# Nanobody designs against a Geomicrobium acylphosphatase

Target, acylphosphatase from Geomicrobium: MRYHIVVHGAVQGVGFRQFTLQTAKKHHLSGWVRNRSDGAVEMNVQGDHSSMDSFLEEIRKGNDLSNVEDFITTKKENENDDSTFKIVY

Starting nanobody, numbered sequentially along the chain: QVQLVESGGGLAKPGGSLRLSCVATGTLSSTNVMGWYRQAPGKDRELVAEIFASGFAIYADSVKGRFTISRDDAKNAVYLQMSDLKSEDTAVYYCNINNEVEIGGGLYEVLYWGQGTRVTVSS

Co-folded model of the target and the binder:
Amino acid sequence: MRYHIVVHGAVQGVGFRQFTLQTAKKHHLSGWVRNRSDGAVEMNVQGDHSSMDSFLEEIRKGNDLSNVEDFITTKKENENDDSTFKIVY
Amino acid sequence: QVQLVESGGGLAKPGGSLRLSCVATGTLSSTNVMGWYRQAPGKDRELVAEIFASGFAIYADSVKGRFTISRDDAKNAVYLQMSDLKSEDTAVYYCNINNEVEIGGGLYEVLYWGQGTRVTVSS
Repeated sequence: MRYHIVVHGAVQGVGFRQFTLQTAKKHHLSGWVRNRSDGAVEMNVQGDHSSMDSFLEEIRKGNDLSNVEDFITTKKENENDDSTFKIVY
Repeated sequence: QVQLVESGGGLAKPGGSLRLSCVATGTLSSTNVMGWYRQAPGKDRELVAEIFASGFAIYADSVKGRFTISRDDAKNAVYLQMSDLKSEDTAVYYCNINNEVEIGGGLYEVLYWGQGTRVTVSS
């Protein structure tokens, strides 16, 4: 399963992209994460159901310095990813 | 085989409420994702809400704050509480279960769909 997610809140400049990367790798998810010019963090994430469930719960909590106020999610079709997760600039 | 039976659709006035129910028969994985999709006349089917086995819920932006999805795993059921209904909510609503099956060490998605329940919001 695959999602496009936009996260709003105090989520830039607080290590949230690195937290997202580490969390995605922990759960063997593929995709990417980046900062947006409007202050949001944007990501695409793909993997199995239990990994996605765990990932979404952790990302909604955020890391110690972040404050996740809102998720905007769009379901996407699966892509032929190379099983990597990366920060995109 | 898994079969889905939807109920709770009908006619509502703007600002009104409806509760959709969907009950699955058969065996589901412990990692299934339950959800509701809708299709308005002349539009593509869109995700309304879905709920993971943990209870983590995802909502379309157009329904956030107005709709609540829930599940009852003892009954193999998923519910959609719709509040503050608007004319743009008029659609056929489909129950969906995304079941995950392990075959030969691989994980595969098996999607089940209900036949749909019509919701009409008009003054």

Every structure and binding outcome here was predicted by computer, and none was measured.

## Around the target's His49 and Lys75

We began in the binder's CDR1 with Asn32Ala, which was predicted to strengthen binding. Asparagine had only grazed the target's His49, and alanine did the same, so the contacts offered no explanation. This became the working design.

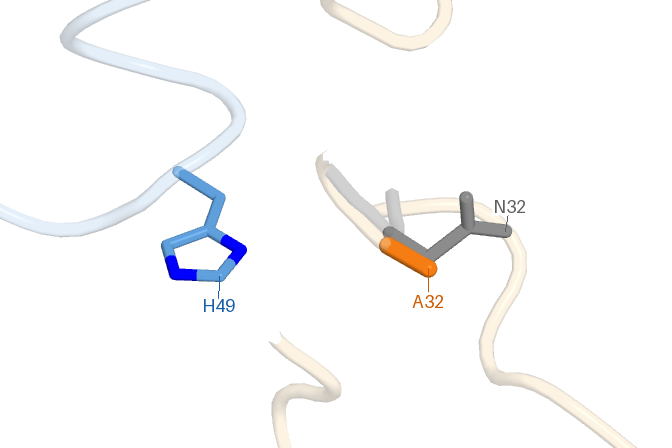
Asn32Ala beside the target's His49, with the old side chain in gray, the new one in orange and target residues in blue. Dashes in these pictures mark polar contacts in a single prediction; the discussion ignores those that don't recur across predictions.

Next came Ala57Thr in CDR2, which left predicted binding about the same. Alanine had made no stable contact, whereas threonine formed a backbone hydrogen bond to the target's Arg60. Elsewhere, the binder's Asp61 settled against the target's Ile72, while its Glu50 stopped packing on the target's Tyr3. These changes may have cancelled out, and we kept alanine.

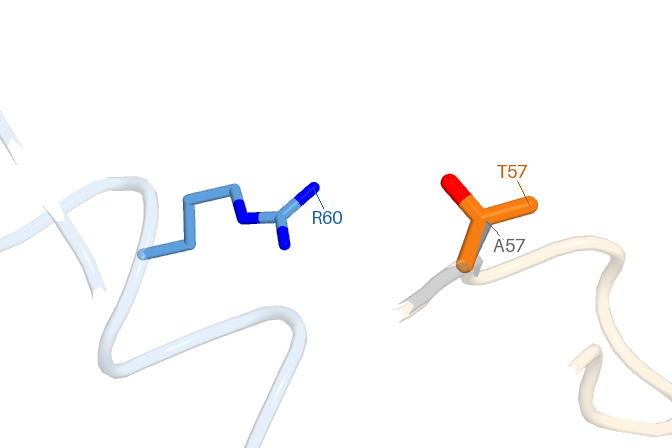
Ala57Thr with the target's Arg60.

Glu50Gln, also in CDR2, was predicted to weaken binding. Glutamate had packed against and hydrogen-bonded to the target's Tyr3, and formed a salt bridge with its Lys75. With glutamine, the nanobody docked differently, and this residue bonded to the backbone of the target's Gly13. The two side chains have nearly the same shape, so the charge probably helped fix the orientation. Glu50 stayed.

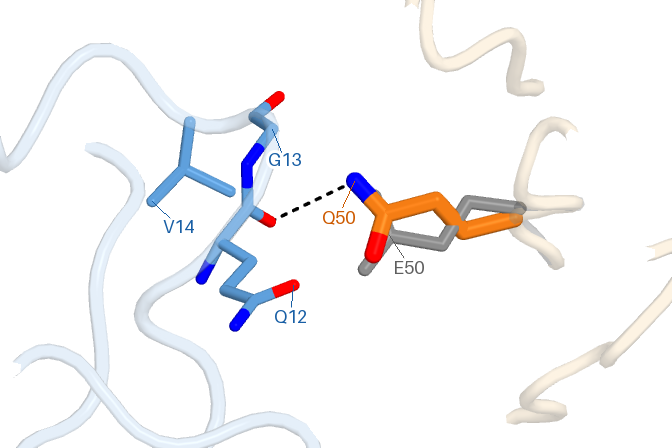
Glu50Gln near the target's Gln12, Gly13 and Val14, with the old binder overlaid on the new pose.

In CDR3, Glu100Tyr was predicted to weaken binding sharply. Glutamate had rested against the target's His49 and hydrogen-bonded to its backbone. The tyrosine design could not be placed reliably, which suggested that a neutral ring was a poor replacement for the carboxylate. We dropped it.

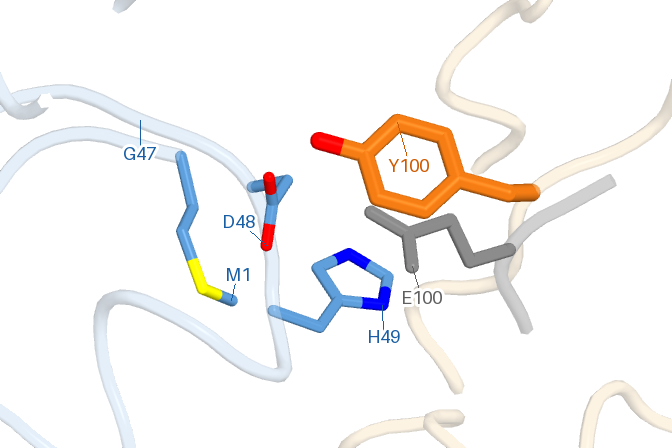
Glu100Tyr with the target's Met1, Gly47, Asp48 and His49.

Three CDR2 substitutions together, Ala53Lys + Phe56Thr + Tyr59Val, also greatly weakened predicted binding. The binder's Phe56 had lain across the target's Leu56, Glu57 and Arg60, while Ala53 and Tyr59 only brushed the target's Asp53 and Thr73, respectively. No dependable pose emerged. Losing the phenyl ring was a plausible cause, although we could not separate the substitutions, and none was kept.

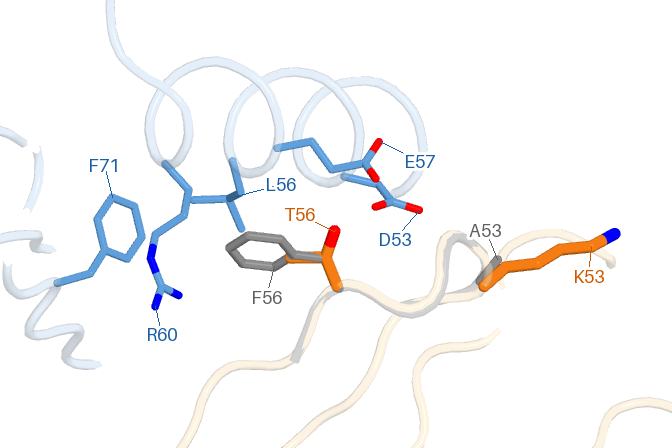
Phe56Thr and Ala53Lys overlaid on the earlier pose, near the target's Asp53, Leu56, Glu57, Arg60 and Phe71.

We returned to CDR3 with Asn98Asp + Leu111Tyr, and this pair was predicted to strengthen binding. Asn98 had simply packed against the target's His49. Aspartate kept that packing and added a hydrogen bond to His49 and a salt bridge to the target's Lys75. Leu111 had made no lasting contact, and tyrosine just reached Lys75. A carboxylate between histidine and lysine makes chemical sense, but neither substitution was tested alone. Both entered the working design.

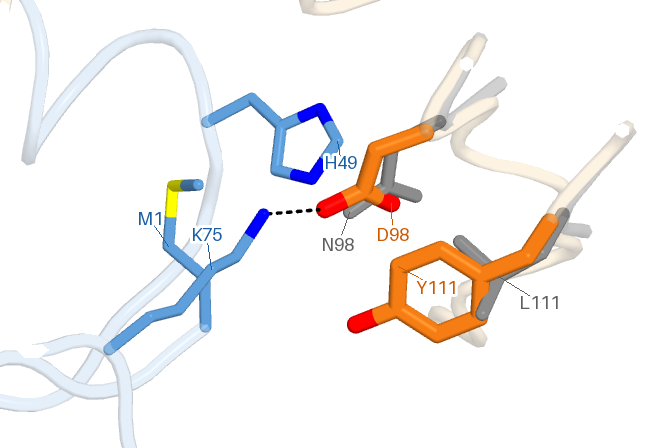
Asn98Asp and Leu111Tyr with the target's Met1, His49 and Lys75.

## The hydrogen bonds along the helix

Thr31Arg + Ser54Ala + Glu109Ile, spread across the three CDRs, was predicted to weaken binding severely. The binder's Thr31 had made a backbone hydrogen bond to the target's His49. Ser54 had bonded to the target's Asp53 through both backbone and side chain, and Glu109 had bonded to His49 while leaning on the target's Met1. The new design found no trustworthy pose, perhaps because several polar contacts were disturbed at once. We set it aside.

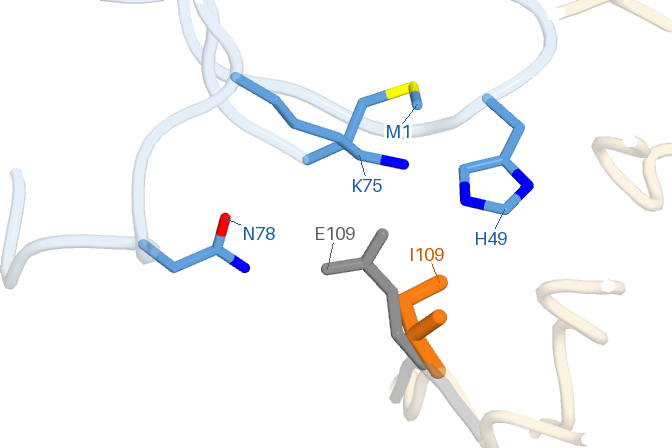
Glu109Ile overlaid on the earlier pose, with the target's Met1, His49, Lys75 and Asn78.

With Ser54Tyr + Phe56Val in CDR2, predicted binding again became much weaker. Tyrosine kept the backbone bond to the target's Asp53 but replaced serine's side-chain bond with packing. Valine touched the target's Asp53, Leu56 and Glu57, yet fell short of Arg60, which phenylalanine had reached. The binder's Glu50 gained packing on the target's Lys75, and its Glu109 a bond to the target's Asn78, but these apparently did not compensate. The working design stood.

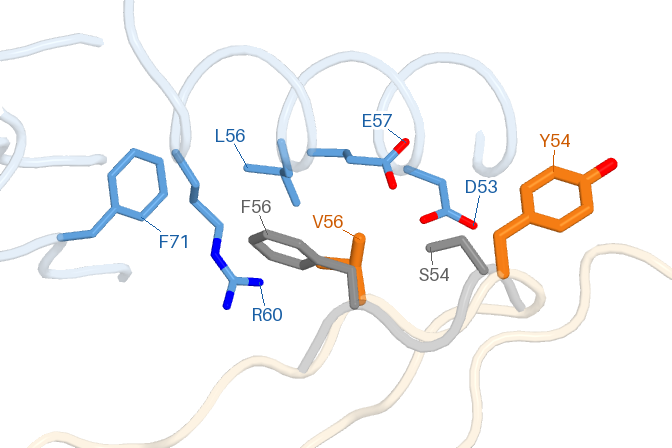
Phe56Val and Ser54Tyr with the target's Asp53, Leu56, Glu57, Arg60 and Phe71.

Ser54Asn + Tyr111Glu was likewise predicted to weaken binding greatly. Locally, things looked attractive: asparagine preserved serine's bonds to the target's Asp53 and added packing, while glutamate turned a glancing contact with the target's Lys75 into a salt bridge. However, the binder's Asp98 and Glu109 both lost their hydrogen bonds to the target's His49, and Glu109 bonded to the backbone of the target's Met1. Another acid may have disrupted an already acidic cluster. We kept neither substitution.

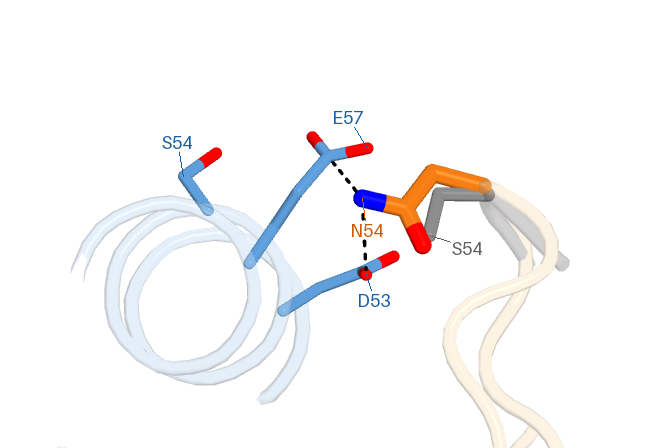
The binder's Ser54Asn with the target's Asp53, Ser54 and Glu57.

Glu100Ser brought a steep drop in predicted binding. Where glutamate had gripped the target's His49, serine left the complex without a convincing pose. A small side chain had now fared as poorly as a large one, so glutamate's reach and charge probably both mattered. It stayed.

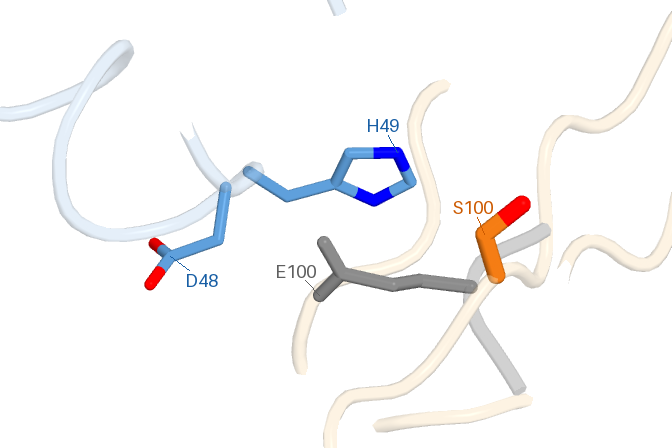
Glu100Ser with the target's Asp48 and His49.

## The hydrophobic face and the loop edges

Ala53Pro + Asn99Asp + Glu102Tyr was predicted to make little difference to binding. Before and after, the binder's position 53 in CDR2 only skimmed the target's Asp53. In CDR3, position 99 skimmed the target's His49, and position 102 had no regular partner. The binder's Val33 gained packing on the target's Met1, with no evident benefit, and the working design was unchanged.

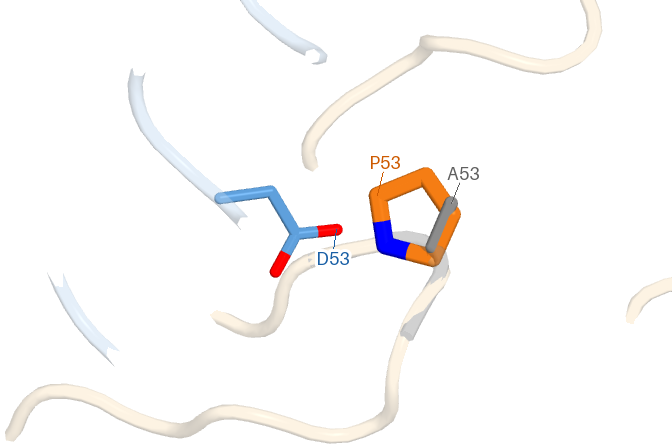
Ala53Pro beside the target's Asp53.

Ile58Leu + Asn99Asp + Gly106Leu was predicted to strengthen binding. In CDR2, isoleucine had packed against the target's strand residues Tyr3 and Thr73, and leucine extended that contact to Phe71. Position 99 still only grazed the target's His49, and position 106 in CDR3 remained without a stable contact. The binder's framework Leu47 also came to rest on the target's Lys75. Leucine's branching may have fitted the strands better, though the credit belonged to the whole set, which became the working design.

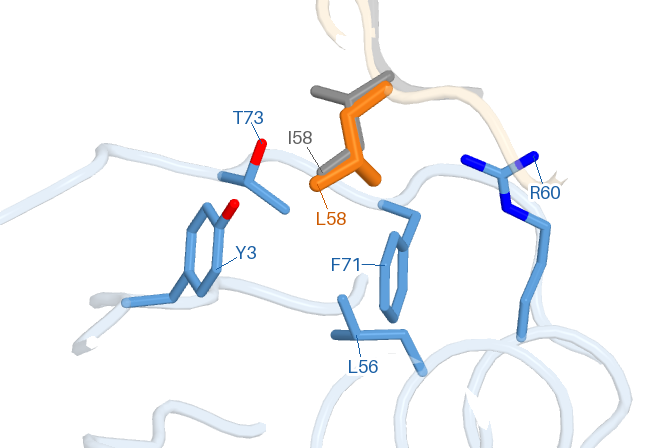
Ile58Leu with the target's Tyr3, Leu56, Arg60, Phe71 and Thr73.

Phe52Leu + Ala53Pro was predicted to weaken binding. The binder's Phe52 had spanned the target's Met1 and Tyr3 on a strand and Met52, Asp53 and Leu56 on the helix. Leucine reached only the helix, while proline, like alanine, hardly met Asp53. Elsewhere, the binder's Val33, Glu50 and Phe56 gained packing, and its Leu47 left the target's Lys75. Proline had appeared earlier in a neutral combination, so the lost ring seemed the likelier cause. We discarded both.

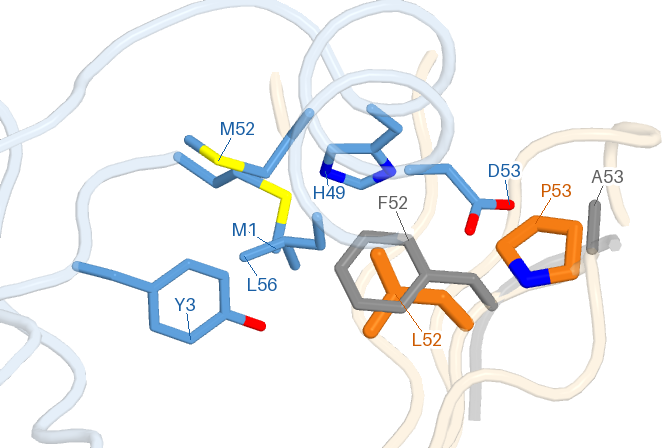
Phe52Leu and Ala53Pro with the target's Met1, Tyr3, His49, Met52, Asp53 and Leu56.

Phe56Tyr added just a hydroxyl, and predicted binding weakened. The ring still lay on the target's Leu56 and Glu57 but lost Arg60, as valine had. This site seemed to need phenylalanine's particular fit, so phenylalanine remained.

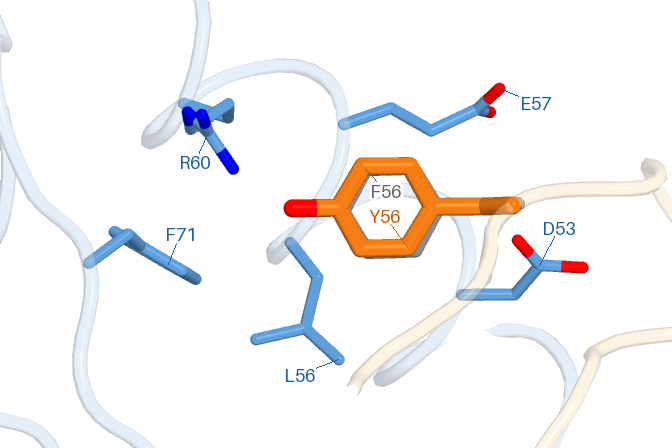
Phe56Tyr with the target's Asp53, Leu56, Glu57, Arg60 and Phe71.

For Phe52Lys + Ser54Asn + Phe56Trp, the prediction was far weaker binding. These substitutions replaced both phenyl rings on the target's helix and the serine bonded to its Asp53, and no reliable pose resulted. A charge in the greasy patch or a bulkier ring could each have contributed. None was carried forward.

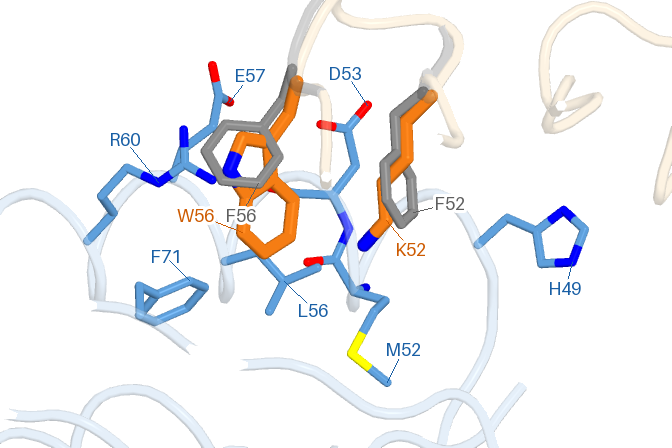
Phe52Lys and Phe56Trp overlaid on the earlier pose, with the target's His49, Met52, Asp53, Leu56, Glu57, Arg60 and Phe71.

Asp99Leu, in CDR3, was predicted to weaken binding. Either residue made only marginal contact with the target's His49, but with leucine the binder's Glu100 sat close to the target's Asp48. Repulsion between those acids suggested an indirect effect through the loop, and we retained aspartate.

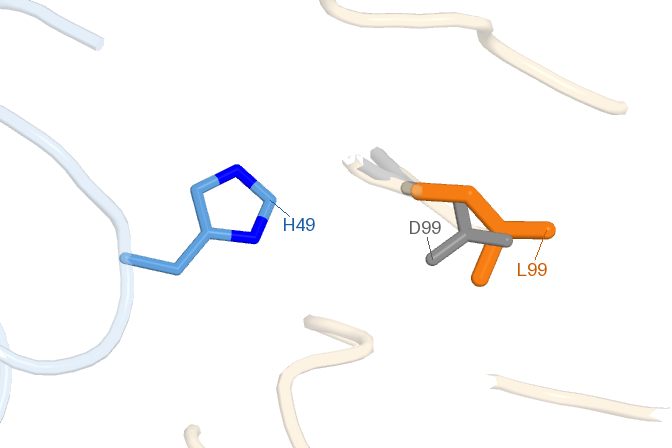
Asp99Leu beside the target's His49.

Thr31Ser + Leu58Ile also weakened predicted binding. Serine preserved threonine's backbone bond to the target's His49. Isoleucine kept the target's Tyr3 and Thr73 but gave up Phe71. The binder's Lys64 lost its bond to the Phe71 backbone, and its Leu47 slipped off the target's Lys75, although its Glu100 gained packing on the target's Asp48. This fitted a preference for leucine at 58 without isolating it, and we kept the working design.

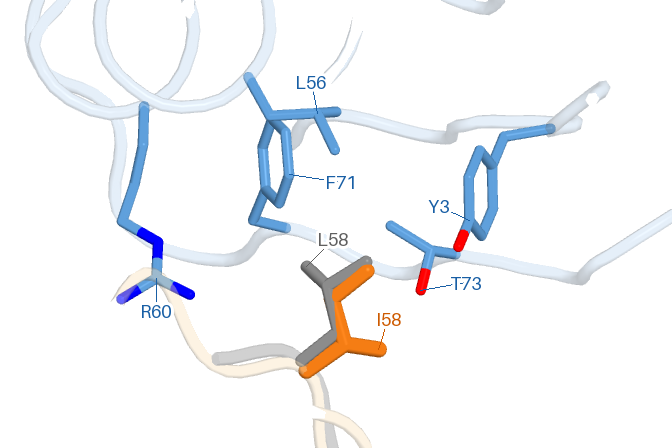
Leu58Ile with the target's Tyr3, Leu56, Arg60, Phe71 and Thr73.

## The whole interface

The best design carried Asn32Ala + Ile58Leu + Asn98Asp + Asn99Asp + Gly106Leu + Leu111Tyr. It had a confidently modelled interface and was predicted to bind far more strongly than the starting nanobody.

Its sequence: QVQLVESGGGLAKPGGSLRLSCVATGTLSSTAVMGWYRQAPGKDRELVAEIFASGFALYADSVKGRFTISRDDAKNAVYLQMSDLKSEDTAVYYCNIDDEVEIGGLLYEVYYWGQGTRVTVSS

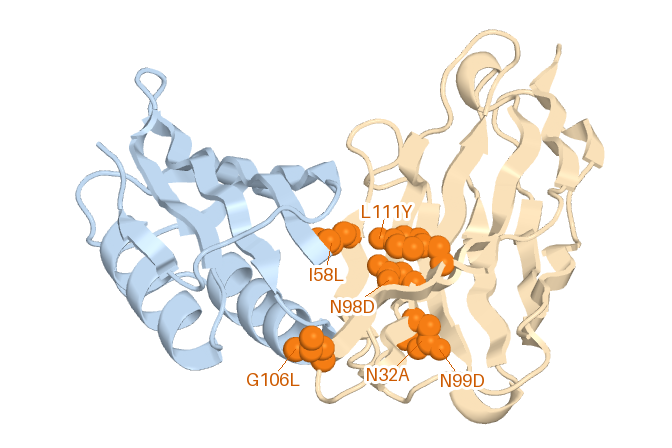
The final complex, with the target in pale blue, the binder in pale orange and side chains that differ from the start as orange spheres.

So what did this target want? The predictions favored a close-fitting hydrophobic CDR2: phenylalanine at binder position 52 to bridge strand and helix, phenylalanine at 56 to reach the target's Arg60, and probably leucine at 58 to reach its Phe71. Beside them, every design that replaced the small hydrogen-bonding Ser54 fared much worse, though always with other substitutions present.

The predictions also favored well-placed acids on the binder: Glu50 at the target's Tyr3 and Lys75, Asp98 between its His49 and Lys75, and Glu100 and Glu109 at His49. Support was most direct for Glu50 and Glu100. At the margins, they preferred alanine to asparagine at 32 and aspartate to leucine at 99.

They argued against neutralizing those acids, resizing the phenyl rings, or adding a salt bridge at the expense of the hydrogen bonds to the target's His49.